Scientist: The target is mouse D-dopachrome decarboxylase: PFVELETNLPASRIPAGLENRLCAATATILDKPEDRVSVTIRPGMTLLMNKSTEPCAHLLVSSIGVVGTAEQNRTHSASFFKFLTEELSLDQDRIVIRFFPLEAWQIGKKGTVMTFL

The starting minibinder is: SEEERERLRRQLRELLEALKALYERLIRVLRERGEAERAGDRRRLRDAEDQIRQVRQQIRALQARIEAFAKEHGFPEAEAVLW

Structure prediction before any mutation:
Amino acid sequence: PFVELETNLPASRIPAGLENRLCAATATILDKPEDRVSVTIRPGMTLLMNKSTEPCAHLLVSSIGVVGTAEQNRTHSASFFKFLTEELSLDQDRIVIRFFPLEAWQIGKKGTVMTFL
Amino acid sequence: SEEERERLRRQLRELLEALKALYERLIRVLRERGEAERAGDRRRLRDAEDQIRQVRQQIRALQARIEAFAKEHGFPEAEAVLW
């Protein structure tokens, strides 16, 4: 899985070790091995949400086979919101999550795609 | 041997189909949990959460089997289901 956190919070407001805790949380939430989780954190972004630049965040979640239905994503969303509100001290109305179901042909690795590995 | 490789491919395919079935089962149990929550049925809710826990344990065990099988027998294409 790939998880990308974009926020207008400055880097100084990002809790130490967040990348490791988000990695572990993602593995648990998506039921995927932790060593197959890729985490990116982008602080200091320019973000406008609901016509406001108050602290906010986008989380982008990509994976094969586990983010393809509304019921799956409803469950994931609840768990990720709990994690993000606790870690970043953000109101839940200042967080938006986007889910991207992937196929093996959409992931490049070793100079090819995972379909042909 | 060629026959042995074909047998191993059949075994891998069975493992991958079993994993797909577990994810499909998890979707169904997550729906049941949602229904139980909306109905306020605490017994159904508890039963659904127990089933979720059991299916997740089975998913983790099967992922470990698939990873070990792919590494041992040289099927790196099985990696996709872990992502």

Colleague: Every structure and every verdict on binding here is computed, not measured.

Scientist: The first design makes the replacement p.Leu82Arg in the binder's third helix, where leucine rests against target Pro33 and Arg36. What happens?

Colleague: It ranks worse, so the starting sequence remains the parent, the best design so far. Arginine still reaches target Pro33, but its positive charge sits near target Arg36, which probably repels it.

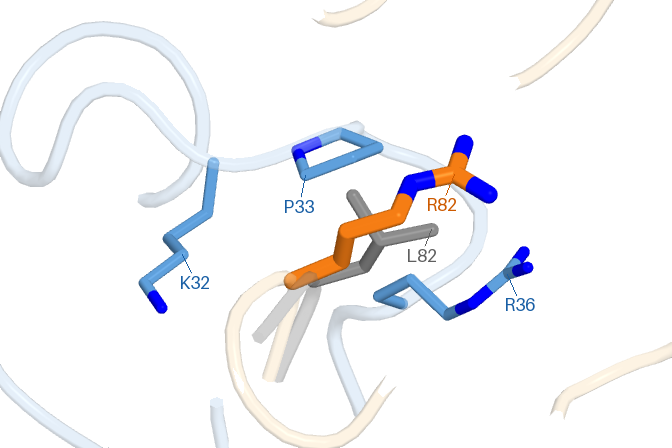
The replacement p.Leu82Arg, with the old side chain gray, the new one orange, and target Lys32, Pro33 and Arg36 blue. Dashes in these pictures mark polar contacts in a single prediction; the text goes by what most predictions agree on, which may be fewer bonds.

Scientist: What about p.Arg31Lys with p.Glu67Gln? The first-helix arginine lies against target Glu71, and the second-helix glutamate forms a salt bridge with target Arg36.

Colleague: Predicted affinity is about the same, and the parent stays. Lysine only grazes target Arg74, and glutamine hardly meets target Arg36, so that salt bridge seems dispensable here.

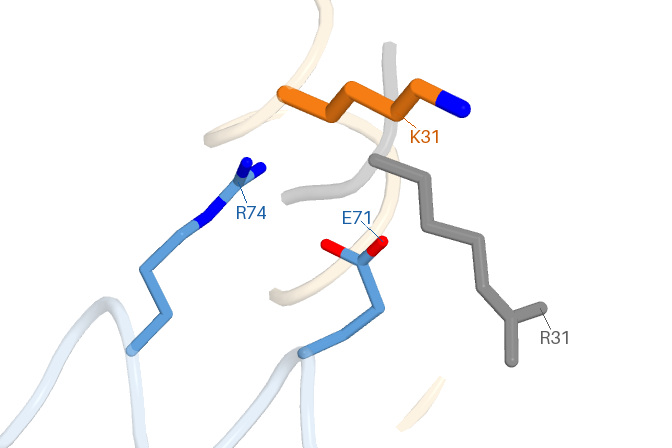
The replacement p.Arg31Lys beside target Glu71 and Arg74.

Scientist: Next come p.Glu77Ala and p.Trp83Pro. The glutamate brushes target Met114 and Leu117. The terminal tryptophan nestles among target Phe2, Arg36, Lys109 and Met114, its backbone hydrogen-bonding to target Ser63 and Ile64.

Colleague: This design ranks far worse and is dropped. It cannot be reliably placed on the target. Proline lacks both an aromatic ring and a backbone NH, a plausible cause, though the two replacements aren't separated.

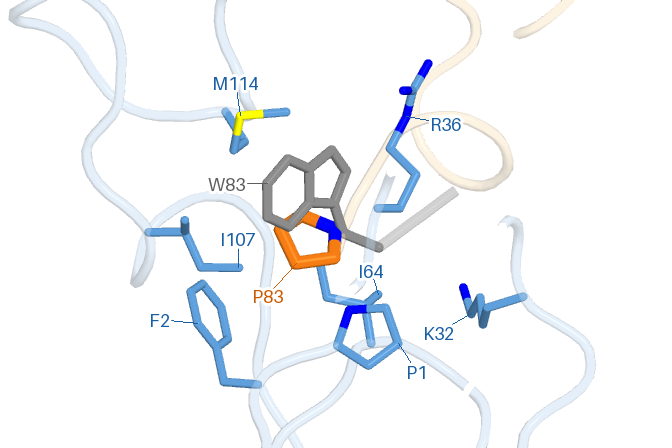
The replacement p.Trp83Pro among target Phe2, Arg36, Ile64 and Met114.

Scientist: And p.Leu30Glu with p.Glu79Gln? The first-helix leucine touches target Thr75. The third-helix glutamate pairs with target Arg36 and Lys109 and leans on target Met114.

Colleague: Together they are predicted to be harmless, without displacing the parent. Binder Glu30 scarcely reaches target Thr75, while Gln79 hydrogen-bonds to target Arg36. That bond, plus a new backbone hydrogen bond between binder Glu77 and target Leu117, may offset the lost salt bridges.

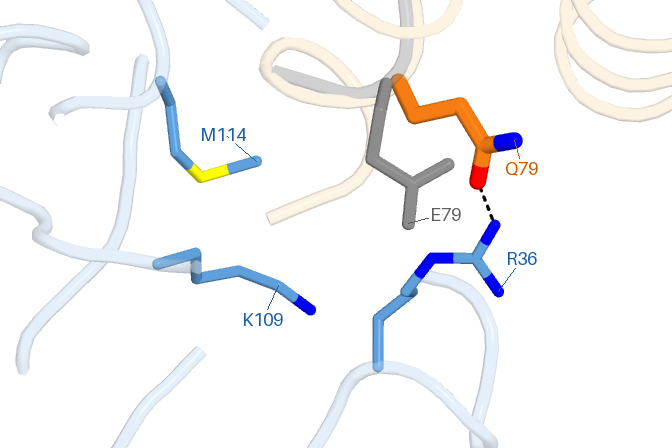
The replacement p.Glu79Gln with target Arg36, Lys109 and Met114.

Scientist: How does p.Trp83Tyr fare alone, changing the ring that sits among target Phe2, Arg36, Lys109 and Met114?

Colleague: Predicted affinity is higher, and this becomes the parent. Tyrosine keeps the backbone bonds and the packing against target Phe2, Arg36 and Met114, and it hydrogen-bonds to target Lys109. A ring with a polar tip seems to suit this partly greasy, partly charged site.

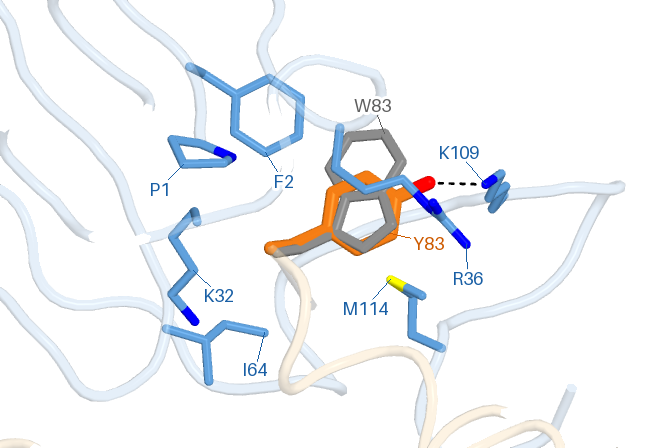
The replacement p.Trp83Tyr among target Phe2, Arg36, Lys109 and Met114.

Scientist: What does p.Leu30Gln do, where leucine meets target Thr75?

Colleague: The ranking hardly moves, so it isn't kept. Glutamine only skims target Glu71, Gln72 and Thr75. Binder Arg33 gains a hydrogen bond to target Thr75, while binder Arg31 loses the parent's salt bridge to target Glu71, perhaps an even trade.

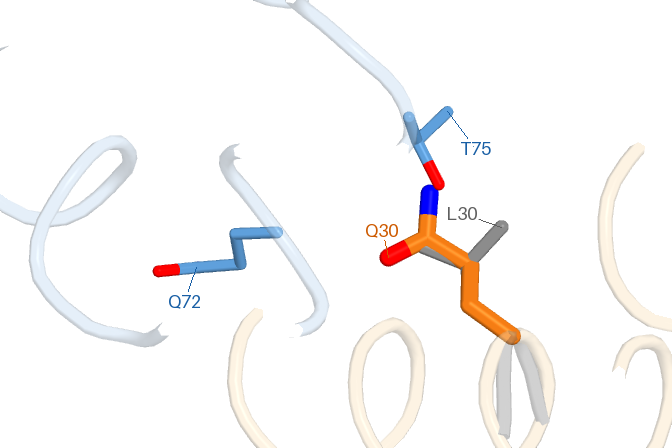
The replacement p.Leu30Gln near target Gln72 and Thr75, with the old binder overlaid on the new pose.

Scientist: Consider p.Ile59Asn with p.Tyr83Glu. The second-helix isoleucine just grazes target Asp31, and the tyrosine lies among target Phe2, Arg36 and Met114, bonded to target Lys109.

Colleague: The pair is predicted to be very harmful, and the parent stands. No trustworthy bound arrangement emerges. Burying a carboxylate where a ring met hydrophobic side chains is probably costly, although the asparagine may contribute.

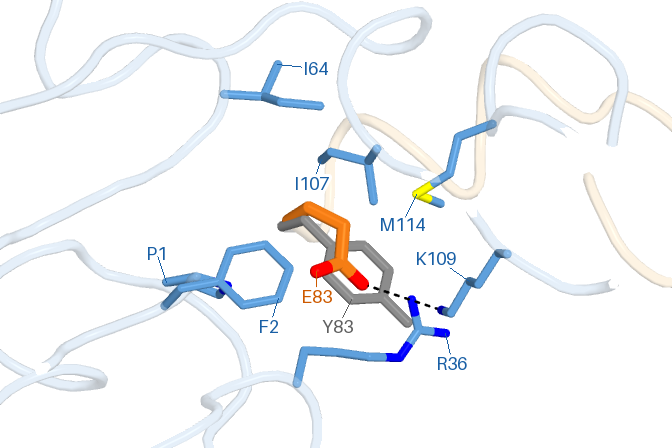
The replacement p.Tyr83Glu with target Phe2, Arg36, Lys109 and Met114.

Scientist: Then p.Arg31Gln? In the parent, this arginine forms a salt bridge with target Glu71 but also sits near the positive target Arg74.

Colleague: Predicted affinity is lower, so arginine stays. Glutamine offers target Glu71 a neutral hydrogen bond instead. Since lysine was tolerated in an earlier pair, positive charge here appears worth more than relief from the nearby repulsion.

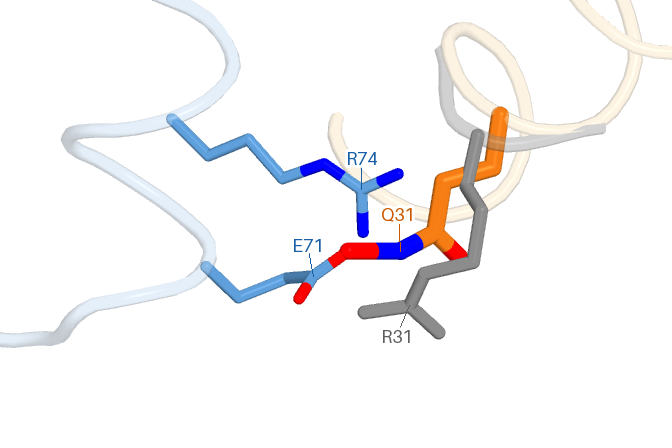
The replacement p.Arg31Gln beside target Glu71 and Arg74.

Scientist: Another design combines p.Glu17Ala and p.Leu30Gln in the first helix. The glutamate has no lasting contact with the target, and the leucine rests on target Thr75.

Colleague: It ranks better, and both replacements enter the parent. Glutamine lies against target Thr75, while alanine finds no steady partner. Because p.Leu30Gln alone changed little, the gain points to p.Glu17Ala or the combination. The contacts don't explain it.

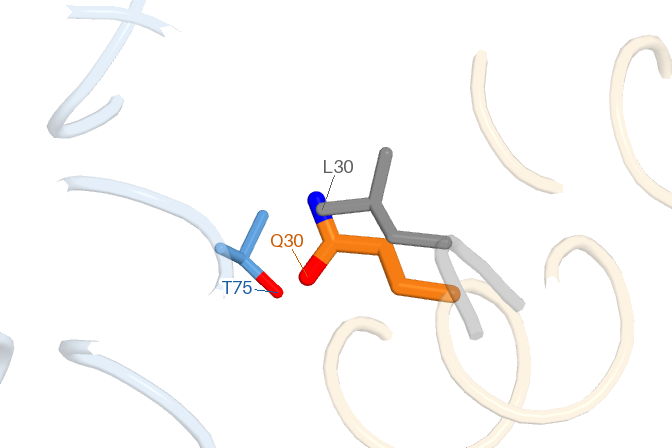
The replacement p.Leu30Gln next to target Thr75.

Scientist: What of p.Pro76Tyr with p.Tyr83Gln? The third-helix proline touches target Leu117, and the terminal tyrosine meets target Phe2, Arg36, Lys109 and Met114.

Colleague: Predicted affinity is far lower, and neither is kept. Binder Tyr76 still touches target Leu117. Glutamine holds the backbone bonds and lies against target Ile64, Ile107 and Met114, but gives up target Phe2, Arg36 and Lys109. Backbone bonding may not be enough without the ring, though losing proline could also matter.

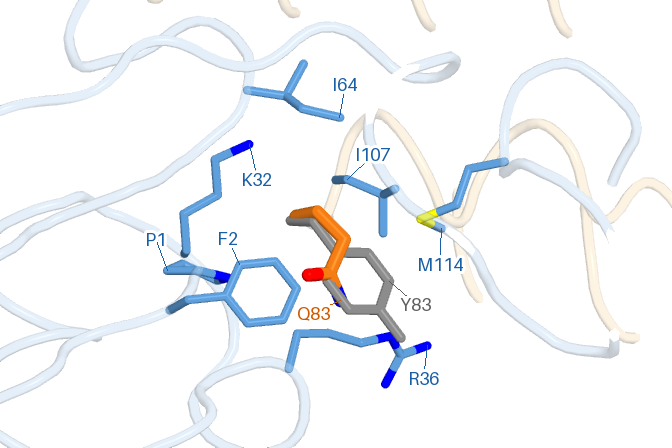
The replacement p.Tyr83Gln among target Phe2, Arg36, Ile64, Ile107 and Met114.

Scientist: Now p.Arg56Lys with p.Tyr83Trp. The second-helix arginine lies against target Asp31 in a salt bridge, and the tyrosine has its ring contacts and its hydrogen bond to target Lys109.

Colleague: This ranks slightly better and becomes the parent. Lysine preserves the salt bridge, and tryptophan presses against target Lys109 instead of bonding to it. Tyrosine beat tryptophan earlier, so the lysine or the changed background may be responsible, but the contacts leave that open.

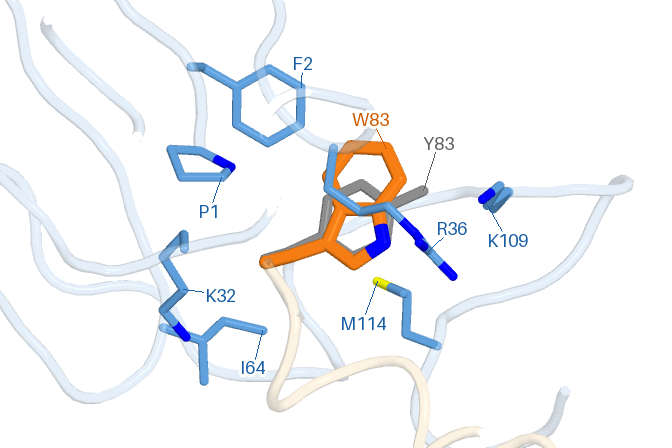
The replacement p.Tyr83Trp among target Phe2, Arg36, Lys109 and Met114.

Scientist: How about p.Leu26Arg with p.Trp83Val? The first-helix leucine hardly reaches target Asp31, while the tryptophan again sits among target Phe2, Arg36, Lys109 and Met114.

Colleague: The combination is predicted to be harmful and is set aside. Arginine gains a salt bridge to target Asp31. Valine touches target Phe2, Ile64, Ile107 and Met114, but loses target Arg36, Lys109 and the backbone bond to Ile64. The added bridge apparently cannot make up for a less well filled site.

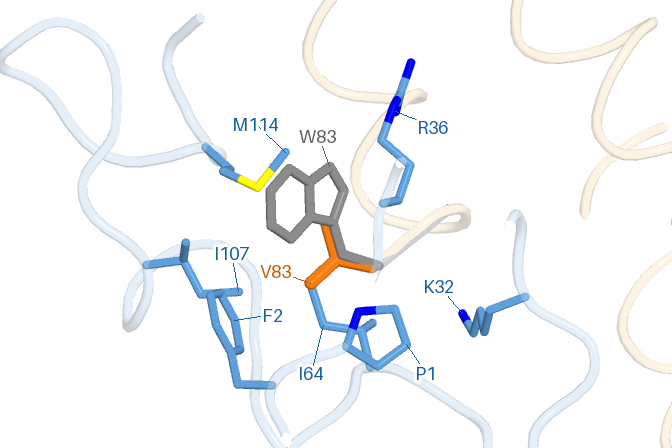
The replacement p.Trp83Val with target Phe2, Arg36, Ile64, Ile107 and Met114.

Scientist: And p.Ile27Asn with p.Ala80Ile? The first-helix isoleucine rests on target Glu71 and Gln72, and the third-helix alanine on target Met114.

Colleague: That ranks far worse, leaving the parent in place. Asparagine retains only target Gln72, while binder Ile80 reaches target Ile64, Ala104 and Met114. Binder Glu79 loses target Met114, and binder Glu67 and Lys71 approach like charges on target Asp35 and Arg36, respectively. The extra bulk may shift the binder, though neither replacement is isolated.

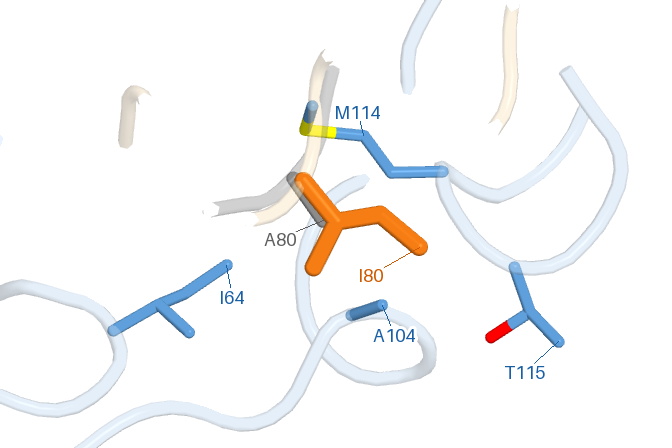
The replacement p.Ala80Ile near target Ile64, Ala104, Met114 and Thr115.

Scientist: What happens with p.Gln30Glu, where glutamine lies against target Thr75?

Colleague: Predicted affinity is essentially unchanged, and the parent keeps glutamine. Glutamate makes the same contact, suggesting that this spot beside an uncharged threonine cares little about charge.

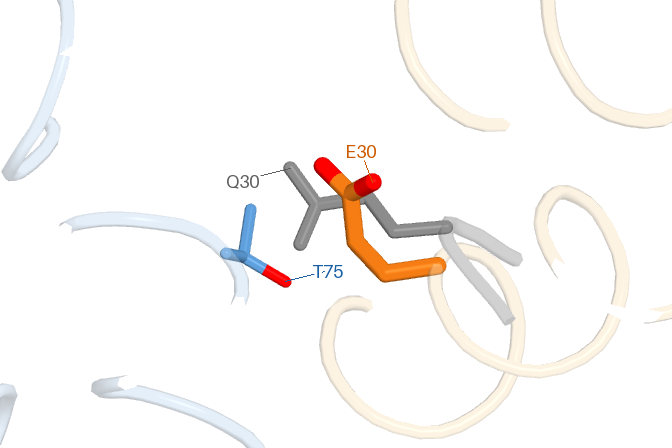
The replacement p.Gln30Glu next to target Thr75.

Scientist: Take p.Ile27Ser with p.Leu82Phe. The isoleucine touches target Glu71 and Gln72, and the leucine touches target Pro33 and Arg36.

Colleague: The pair is predicted to be helpful, and both are carried forward. Serine only brushes the isoleucine's partners, and binder Arg31 now touches target Glu71 without a salt bridge. Phenylalanine lies against target Pro33 and Arg36. An aromatic face suits both proline rings and flat guanidinium groups, which may explain the gain, but the serine could share the credit.

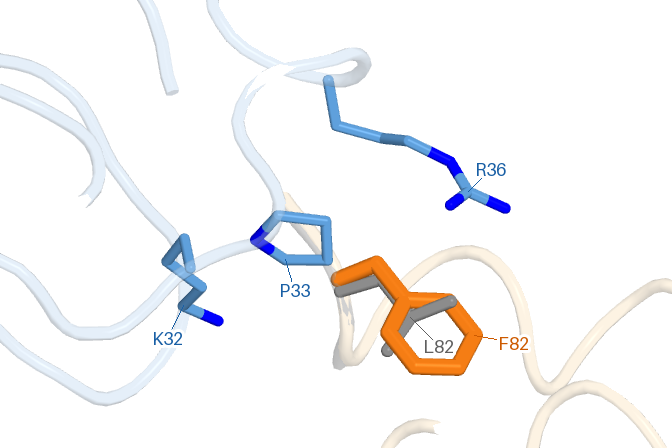
The replacement p.Leu82Phe beside target Lys32, Pro33 and Arg36.

Scientist: What about p.Glu67Tyr with p.Glu79Ile? Both glutamates form salt bridges with target Arg36, and the second also pairs with target Lys109 and touches target Met114.

Colleague: Predicted affinity is much lower, so the parent stays. Both new side chains merely graze target Arg36, and binder Phe82 loses its contact with it. Each glutamate could become glutamine in separate earlier designs, so the likely trouble is removing both charges together, or introducing bulkier, greasier side chains.

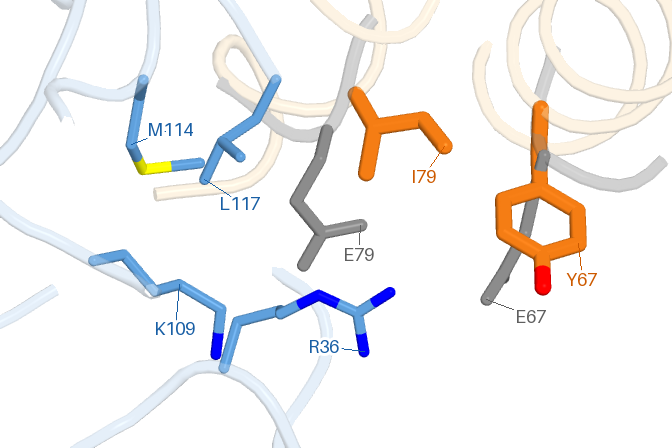
The replacements p.Glu79Ile and p.Glu67Tyr with target Arg36, Lys109, Met114 and Leu117.

Scientist: Which design is best overall?

Colleague: The one carrying p.Glu17Ala, p.Ile27Ser, p.Leu30Gln, p.Arg56Lys and p.Leu82Phe, with tryptophan restored at the end. It ranks far better than the start, and its interface is confidently predicted. Its sequence is: SEEERERLRRQLRELLAALKALYERLSRVQRERGEAERAGDRRRLRDAEDQIRQVKQQIRALQARIEAFAKEHGFPEAEAVFW

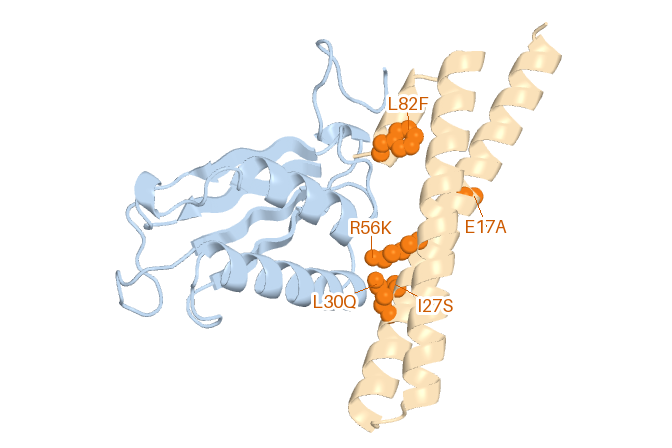
The whole final complex, with the target pale blue, the binder pale orange, and side chains that differ from the start as orange spheres.

Scientist: So what does this target want from a binder?

Colleague: The predictions favor tryptophan or tyrosine at binder position 83, seated among target Phe2, Arg36, Lys109 and Met114, with backbone bonds to target Ser63 and Ile64. Every design without an aromatic ring there ranks worse, although each carries a second replacement. They also favor a hydrophobic, perhaps aromatic, residue at binder position 82 against target Pro33 and Arg36, and probably a small one at binder position 80.

Around that core, they favor complementary charges: an acid at binder position 67 or 79 for target Arg36, and a positive side chain at binder position 31 near target Glu71. The best design also pairs binder Lys56 with target Asp31, whose backbone takes hydrogen bonds from binder Tyr23 and Gln63, though those two are never varied. Binder position 30 is permissive.

The predictions argue against a positive charge at binder position 82, losing the terminal aromatic ring, and exchanging both acids near target Arg36 for greasier residues.